User: A lone tryptophan sits in the mostly helical site on this target, a polymerase nucleotidyl transferase domain-containing protein from Actinomycetes.

The target sequence: MNGLDAVALRVVARAGSALTGRQIARLAGTGTPANVRLSLLRLVDIGLVISVPAPHATMYSANRSHILWPAVEIAMNARQELNRRVAAFADSSAPEGVTVALYGSVARGDSTKTSDVDLLVVFPDEVTLDDRDEFVTGLRDNVQLWTGNDAQIYDLTESALTRQKEEGDPIVDSWAAEGIILFGNNTLGMRKAP

The starting minibinder, 91 residues long: GSEVVFFKNYKDKRKEVMKAFRKMLKIWKKEKDKEKVKKKAEKIMEPFKNSYAGEVAELVFLRSLDAGIEPDKALRTLSTILSLAEMSLLQ

Co-folded model of the target and the binder:
């Protein structure tokens, strides 16, 4: 059962110390204790987890020396890597003064398996429509390449944002409260990505 | 919009990558020359260049080949790691 195996691996990989099977099952928050034990046995068999007997329980820890452990690290950092790639693309390709942020369910941390990546892009007023279109298209295409998923990009100018703010548009409050800045000026006081 | 877009696209990419990985393992089981295996694997993985799942699969394959990790263990390891990546993208 690869899904539960991945949950158990995540728990063990995040732990700062060895854990009992009972502790892992509790932290997994899904599956039965018996099925979590089977997952741990499979993870030990492929070598990503080490088991060590102790007087009162078997202890499990991550085998960070495993030759394949770098792939585990890449997998665990998938969201941070997406954020990093968006910021790097903006750094290399955005017109001067552009801001890029996450918003919507991904930024709130309550995304479902069907959620799009929602990106907010704020352009200085002097950026031409052609340059705006070029950046937005490039960003959308790269997110599709990296993840296989569409990016939904809401783009606007700084003056349009100011008008929405002055008009008391609740979407601006939503962006300020729930958005995560990835690149550029943080004029809305959004949070930074972890 | 569709509520299944993000996971559907990743699952389709994952299926294609897993199929490619099994093809590479089949070549590895038949070919003794590791350099020939690496060249054939590079060709098989070309359509997946720059995709996240493809990068993980190529890393797992090449390191498993070099270290002599048993092919069925390499396959199970990749499957678990891709599930972990899926979970991390949701968080």
């Amino acid at each position: 059962m690869n899904g539960l195996d991945a949950v158990a691996l995540r728990v063990v990989a995040r732990a700062g110390s060895a854990l009992t099977g009972r502790q892992i099952a509790r932290l997994a928050g899904t599956g039965t204790p018996a099925n979590v034990r089977l997952s741990l046995l499979r993870l030990v068999d492929i070598g990503l987890v080490i088991s060590v007997p102790a007087p009162h329980a078997t202890m499990y820890s991550a085998n960070r020396s495993h030759i394949l452990w770098p792939a585990v690290e890449i997998a665990m950092n998938a969201r941070q890597e997406l954020n990093r790639r968006v910021a790097a693309f903006a750094d290399s390709s955005a017109p001067e003064g552009v801001t890029v942020a996450l918003y919507g369910s991904v930024a709130r941390g309550d995304s479902t398996k069907t959620s799009d990546v929602d990106l907010l892009v704020v352009f200085p007023d002097e950026v031409t429509l052609d340059d705006r279109d070029e950046f937005v298209t490039g960003l959308r295409d790269n997110v599709q390449l990296w993840t296989g998923n569409d990016a939904q990009i809401y783009d606007l100018t700084e003056s349009a944002l100011t008008r929405q703010k002055e008009e008391g548009d609740p979407i601006v409050d939503s962006w300020a409260a729930e958005g995560i800045i990835l690149f550029g000026n943080n004029t809305l006081g959004m949070r930074k990505a972890p | 919009g569709s509520e299944v877009v993000f996971f559907k696209n990743y699952k389709d990419k994952r299926k294609e990558v897993m199929k490619a990985f099994r093809k590479m393992l089949k070549i590895w089981k038949k070919e003794k020359d590791k350099e020939k295996v690496k060249k054939k694997a590079e060709k098989i993985m070309e359509p997946f260049k720059n995709s996240y799942a493809g990068e993980v699969a190529e890393l797992v394959f090449l390191r498993s080949l070099d270290a002599g990790i048993e092919p069925d263990k390499a396959l199970r390891t990749l499957s678990t790691i891709l599930s972990l990546a899926e979970m991390s993208l949701l968080q």

How are its variants compared?

Advisor: Each trial alters the best design so far, the incumbent, and is ranked against it. All structures and effects on binding are computed, not measured.

User: Binder Leu59, in helix 3, rests against target Pro70 and Ala71. Will the target be bound less tightly after Leu59→Phe?

Advisor: No, about equally tightly in the prediction, so the incumbent stays. Phenylalanine meets the same two residues, which suggests that leucine already covers this patch adequately.

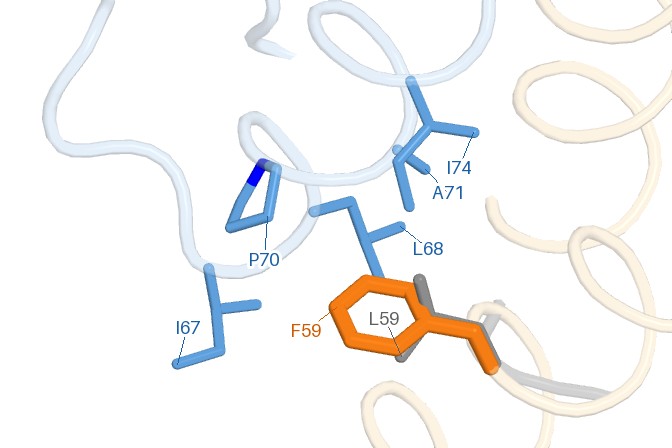
Leu59→Phe, with the old side chain gray, the new one orange, and target Ile67, Leu68, Pro70, Ala71 and Ile74 blue. Only one of the repeated predictions is pictured each time, with dashes for its possible hydrogen bonds; the text counts only contacts that most of the models share.

User: In helix 4, binder Ile81 touches target Ala71 and Val72. Explain what Ile81→Val does to binding.

Advisor: It enhances predicted binding and is carried forward. Valine keeps both contacts, and binder Val56 now reaches target Ile74. Trimming one carbon may let the helices settle together more comfortably.

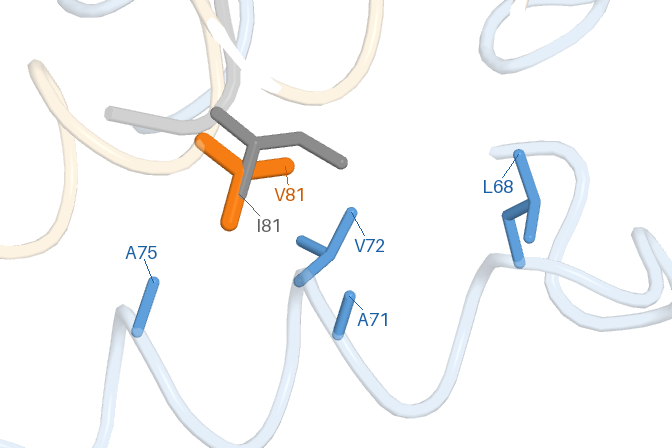
Ile81→Val beside target Leu68, Ala71, Val72 and Ala75.

User: Binder Tyr52, in helix 3, lies against target Ala78, Glu81 and Arg85 and shares a backbone hydrogen bond with that tryptophan, Trp146. What does Tyr52→Ile do to affinity?

Advisor: It raises predicted affinity, giving a new incumbent. Isoleucine retains the Ala78 contact and the backbone bond, while binder Ser51 gains contact with target Trp146, amid other gains and losses. A compact side chain may fit here more easily than the ring.

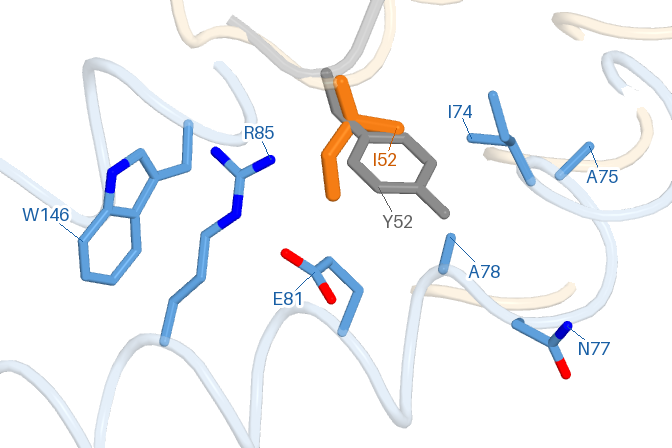
Tyr52→Ile with target Ala78, Glu81, Arg85 and Trp146.

User: Binder Lys13, in helix 1, hydrogen-bonds to the backbone of target Leu145 and touches Gly148. Binder Leu84, in helix 4, meets target Leu9, Arg10, Ala75 and Met76, and binder Ile52 sits as just described. Is combining Lys13→Arg, Ile52→Met and Leu84→Tyr bad news for binding?

Advisor: No, the predicted news is neutral, and the incumbent stands. Arginine adds a bond to the backbone of target Gln144, methionine trades target Ala78 for Glu81 and Trp146, and tyrosine adds target Val72. The extra contacts bring no clear benefit, though individual effects could cancel.

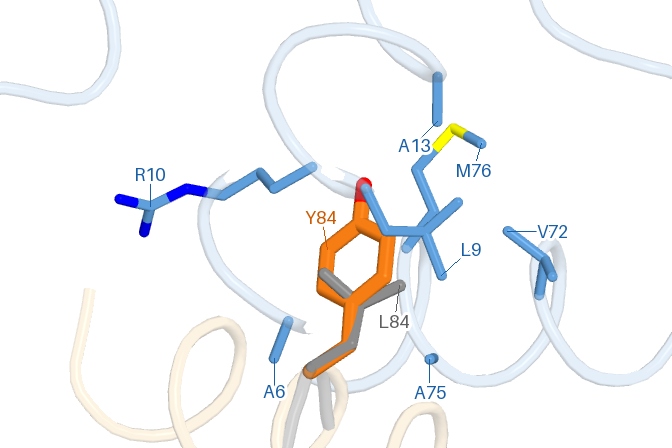
Leu84→Tyr among target Leu9, Arg10, Val72, Ala75 and Met76.

User: Binder Glu55 in helix 3 and Arg76 in helix 4 form salt bridges with target Arg85 and Asp45, respectively. Binder Arg63 bonds to the backbone of target Ile67 and leans on Pro70. With Glu55→Leu, Arg63→Ser and Arg76→Thr, would binding get stronger?

Advisor: No, it is predicted to weaken greatly, so the set is dropped. Leucine finds target Ile74, serine only grazes Ile67 and Leu68, and threonine keeps an existing contact with Ile46. Losing both salt bridges and the hydrogen bond probably explains the fall, but no single substitution can be blamed.

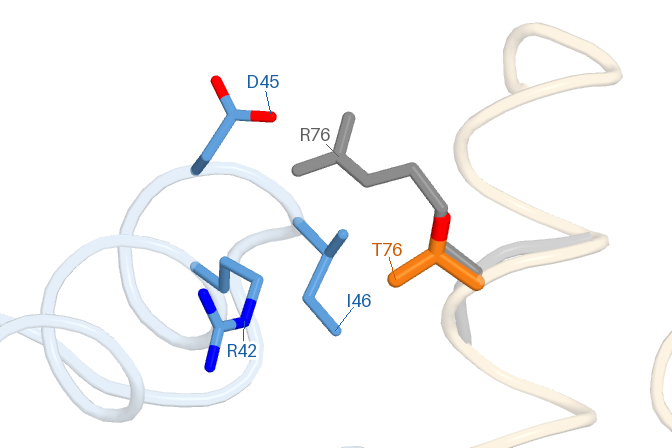
Arg76→Thr facing target Arg42, Asp45 and Ile46.

User: Binder Ala85, in helix 4, sits against target Ala75. Could Ala85→Met give a tighter hold?

Advisor: No, the modelled hold stays similar, and alanine remains. Methionine still touches Ala75, while contacts elsewhere shift both ways. Its extra length seems to be accommodated without finding a new partner.

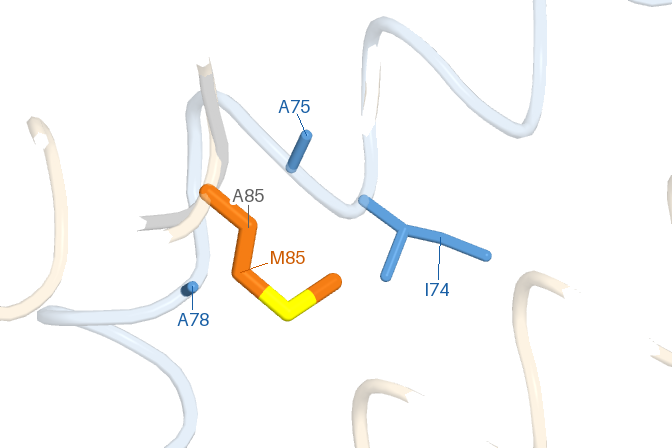
Ala85→Met near target Ile74, Ala75 and Ala78.

User: Binder Thr80, also in helix 4, contacts target Asp5. Is the target bound less tightly after Thr80→Ser?

Advisor: No, computed binding is about as tight, and the incumbent is unchanged. Serine merely brushes target Asp5, Ala6 and Leu43, so threonine's methyl group appears to contribute little.

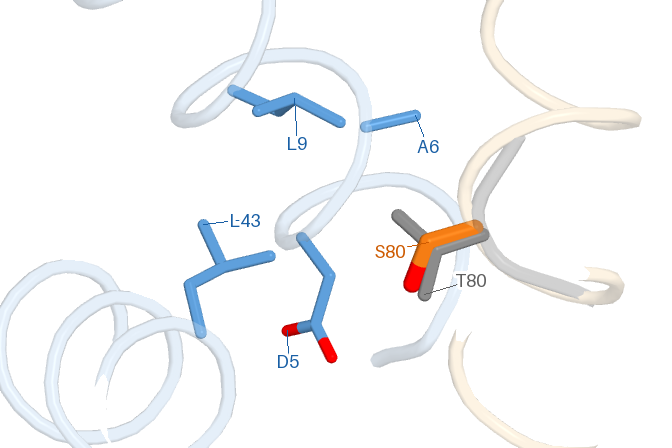
Thr80→Ser with target Asp5, Ala6, Leu9 and Leu43.

User: Binder Lys13 still meets target Leu145 and Gly148, and binder Val56, in helix 3, touches target Ile74. Binder Leu90, ending helix 4, hardly reaches target Thr114 and Ser115. Explain what Lys13→Leu, Val56→Thr and Leu90→Phe do together.

Advisor: They enhance predicted binding, and all three join the incumbent. Phenylalanine nestles against target Ser111, Thr112, Lys113 and Asn149, and its backbone hydrogen-bonds to Ser111. Leucine keeps Gly148 but loses the bond to Leu145, and threonine makes only glancing contact. Binder Val4 and Phe6 also gain contact with target Leu145. The ring's fit against the target loops is a plausible cause, but this trial does not isolate it.

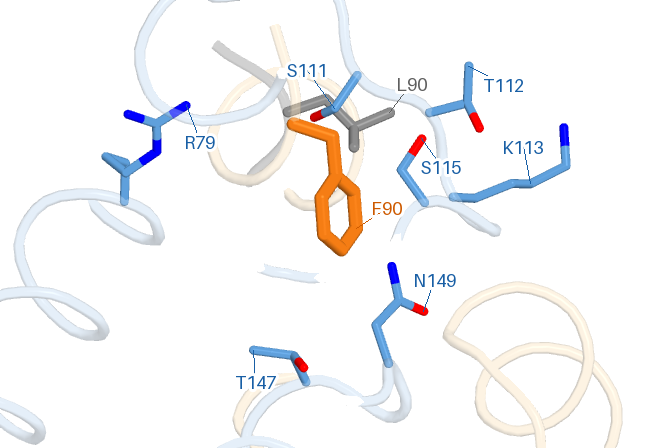
Leu90→Phe beside target Ser111, Thr112, Lys113 and Asn149.

User: Binder Lys8, in a loop, skims target Gly148, which binder Leu13 touches, and binder Leu59 still covers target Pro70 and Ala71. Are Lys8→Asn, Leu13→His and Leu59→Val bad news?

Advisor: No, they are predicted to be neutral together and are not kept. Asparagine hydrogen-bonds to target Gln144 and, backbone to backbone, Asp150. Histidine keeps Gly148, and valine moves to target Ile74. Binder Asn9 and Tyr10 lose some of their loop contacts, which may offset the gains.

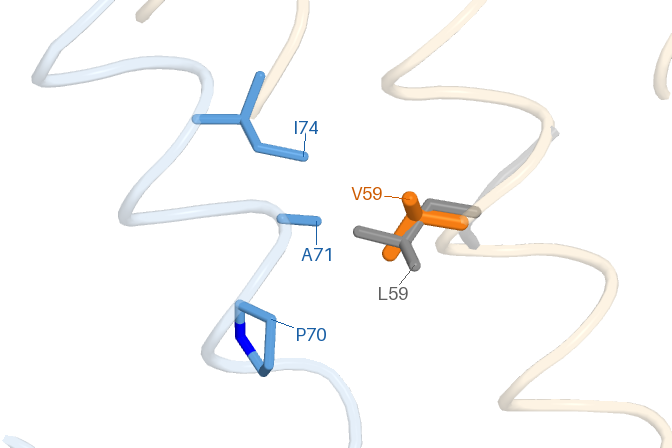
Leu59→Val near target Pro70, Ala71 and Ile74.

User: Binder Ala85 still faces target Ala75. If the binder carried Ala85→Lys, would binding get stronger?

Advisor: No, it is expected to weaken, so alanine stays. Lysine touches Ala75, but binder Asn9 and Tyr10 lose contacts with target Thr114 and Lys113. Since the similarly long methionine is tolerated, charge beside a nonpolar patch is a likelier problem than size.

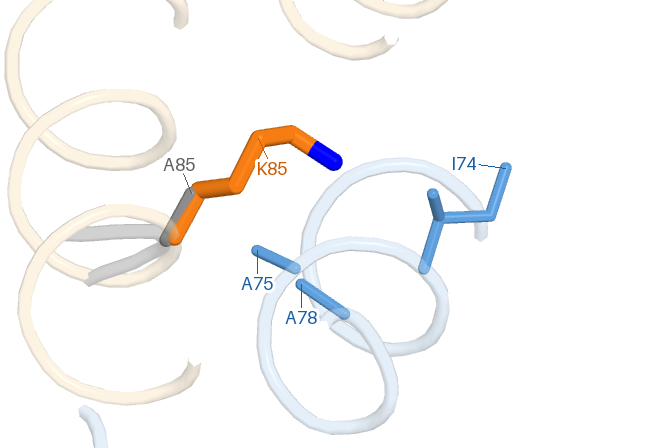
Ala85→Lys against target Ile74, Ala75 and Ala78.

User: Binder Lys23, in helix 1, has no lasting target contact. Binder Arg63 engages target Ile67 and Pro70, and binder Ala85 meets target Ala75. Could Lys23→Arg, Arg63→Asn and Ala85→Met tighten the hold?

Advisor: No, the computed hold is similar, and the incumbent remains. The new arginine finds no steady partner, and methionine touches Ala75. Asparagine gives up Pro70 but preserves the hydrogen bond to the Ile67 backbone, perhaps the more useful part of this position's job.

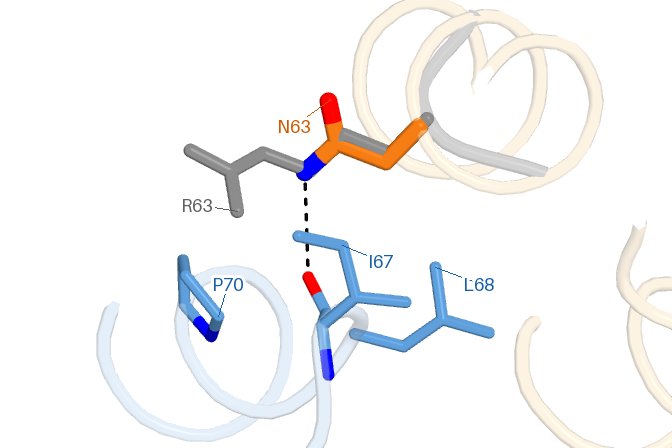
Arg63→Asn with target Ile67, Leu68 and Pro70.

User: Binder Asn50, in a loop, hydrogen-bonds through its backbone to target Arg85. Will Asn50→Arg leave the target less tightly bound?

Advisor: No, about equally tightly by prediction, and it is not adopted. The bond survives, presumably because it uses the main chain, and an added contact with target Leu145 brings no evident advantage.

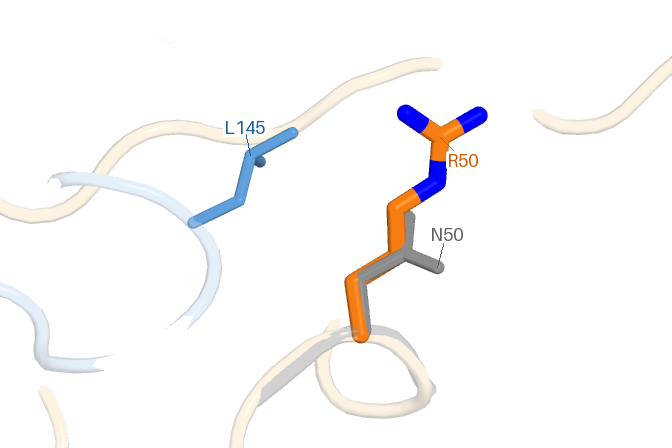
Asn50→Arg next to target Leu145.

User: Binder Leu84 lies among target Leu9, Arg10, Ala75 and Met76. What does Leu84→Val do to affinity?

Advisor: It leaves predicted affinity about where it is, so leucine stays. Valine exchanges target Leu9 for Ala6 and keeps the rest, suggesting that this pocket accepts hydrophobic side chains of different sizes.

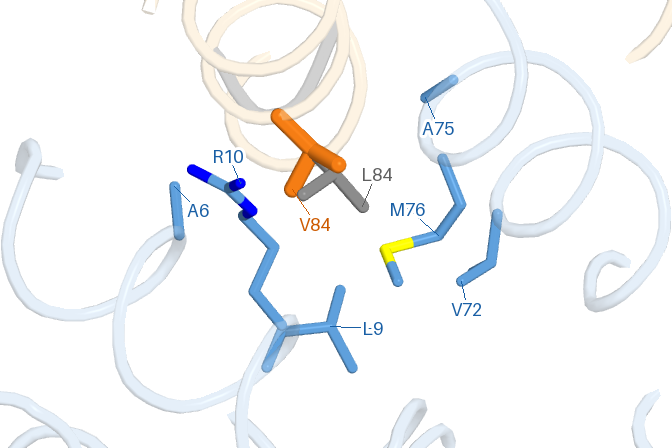
Leu84→Val among target Ala6, Leu9, Arg10, Ala75 and Met76.

User: Binder Phe6, in a loop, rests on target Asp141, Gln144 and Leu145. Is Phe6→Tyr bad news for binding?

Advisor: No, it is neutral in the model, and the incumbent stands. Tyrosine touches the same three residues, so the ring probably does the work and the hydroxyl adds little.

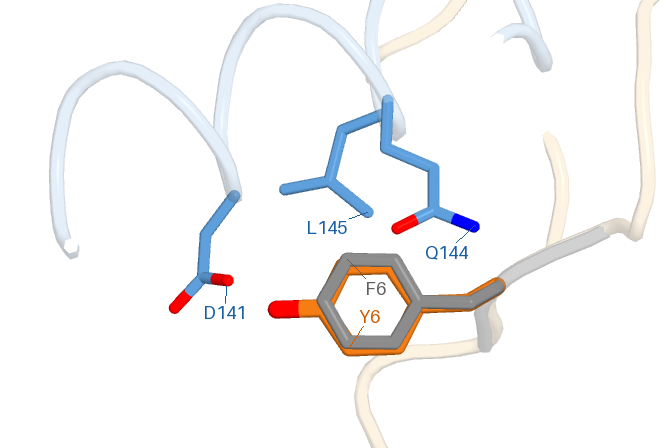
Phe6→Tyr beside target Asp141, Gln144 and Leu145.

User: Binder Val4, another loop residue, touches target Leu145. Would Val4→Ile strengthen binding?

Advisor: No, predicted binding stays about the same, and valine is retained. Isoleucine also meets only Leu145, apparently gaining nothing from its extra carbon.

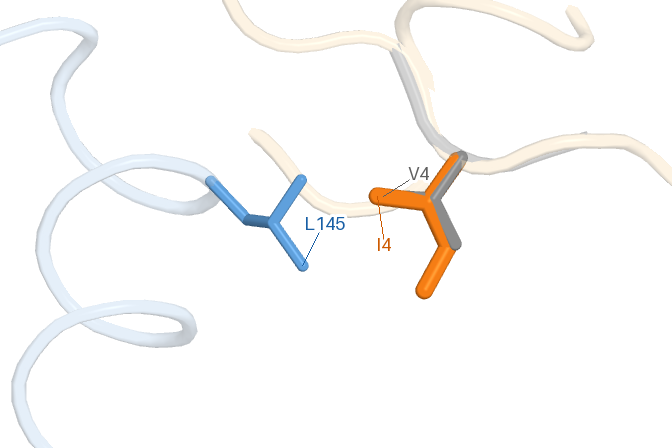
Val4→Ile next to target Leu145.

User: Which design ranks best overall?

Advisor: The one carrying Lys13→Leu, Tyr52→Ile, Val56→Thr, Ile81→Val and Leu90→Phe. It is predicted to bind far better than the start, with a confidently modelled interface.

Its sequence: GSEVVFFKNYKDLRKEVMKAFRKMLKIWKKEKDKEKVKKKAEKIMEPFKNSIAGETAELVFLRSLDAGIEPDKALRTLSTVLSLAEMSLFQ

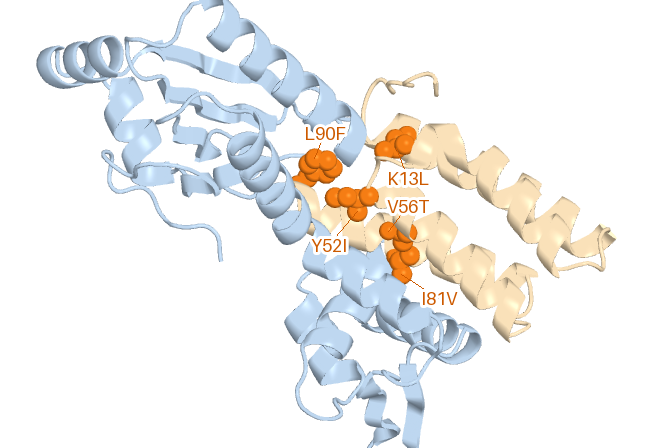
The final complex, with the target pale blue, the binder pale orange, and side chains that differ from the start as orange spheres.

User: What does this target want from a binder?

Advisor: The predictions favor a nonpolar face on binder helices 3 and 4, laid along the target from Ile67 to Ala78. Compact, branched side chains suit it at two places, Val81 and Ile52, each of which helps as a single substitution. Binder positions 59 and 84 accept several hydrophobic shapes without benefiting from added bulk.

Around that core, they favor keeping polar links: binder Glu55 with target Arg85, binder Arg76 with target Asp45, and a side chain at binder position 63 that can hydrogen-bond to the target Ile67 backbone. Farther out, an aromatic ring at binder position 6 covers target Leu145, and binder Phe90 engages the target loop around Ser111, though Phe90 is supported only in company with Leu13 and Thr56.

The predictions argue against lysine at binder position 85, where alanine suffices, and most strongly against removing the three polar links together.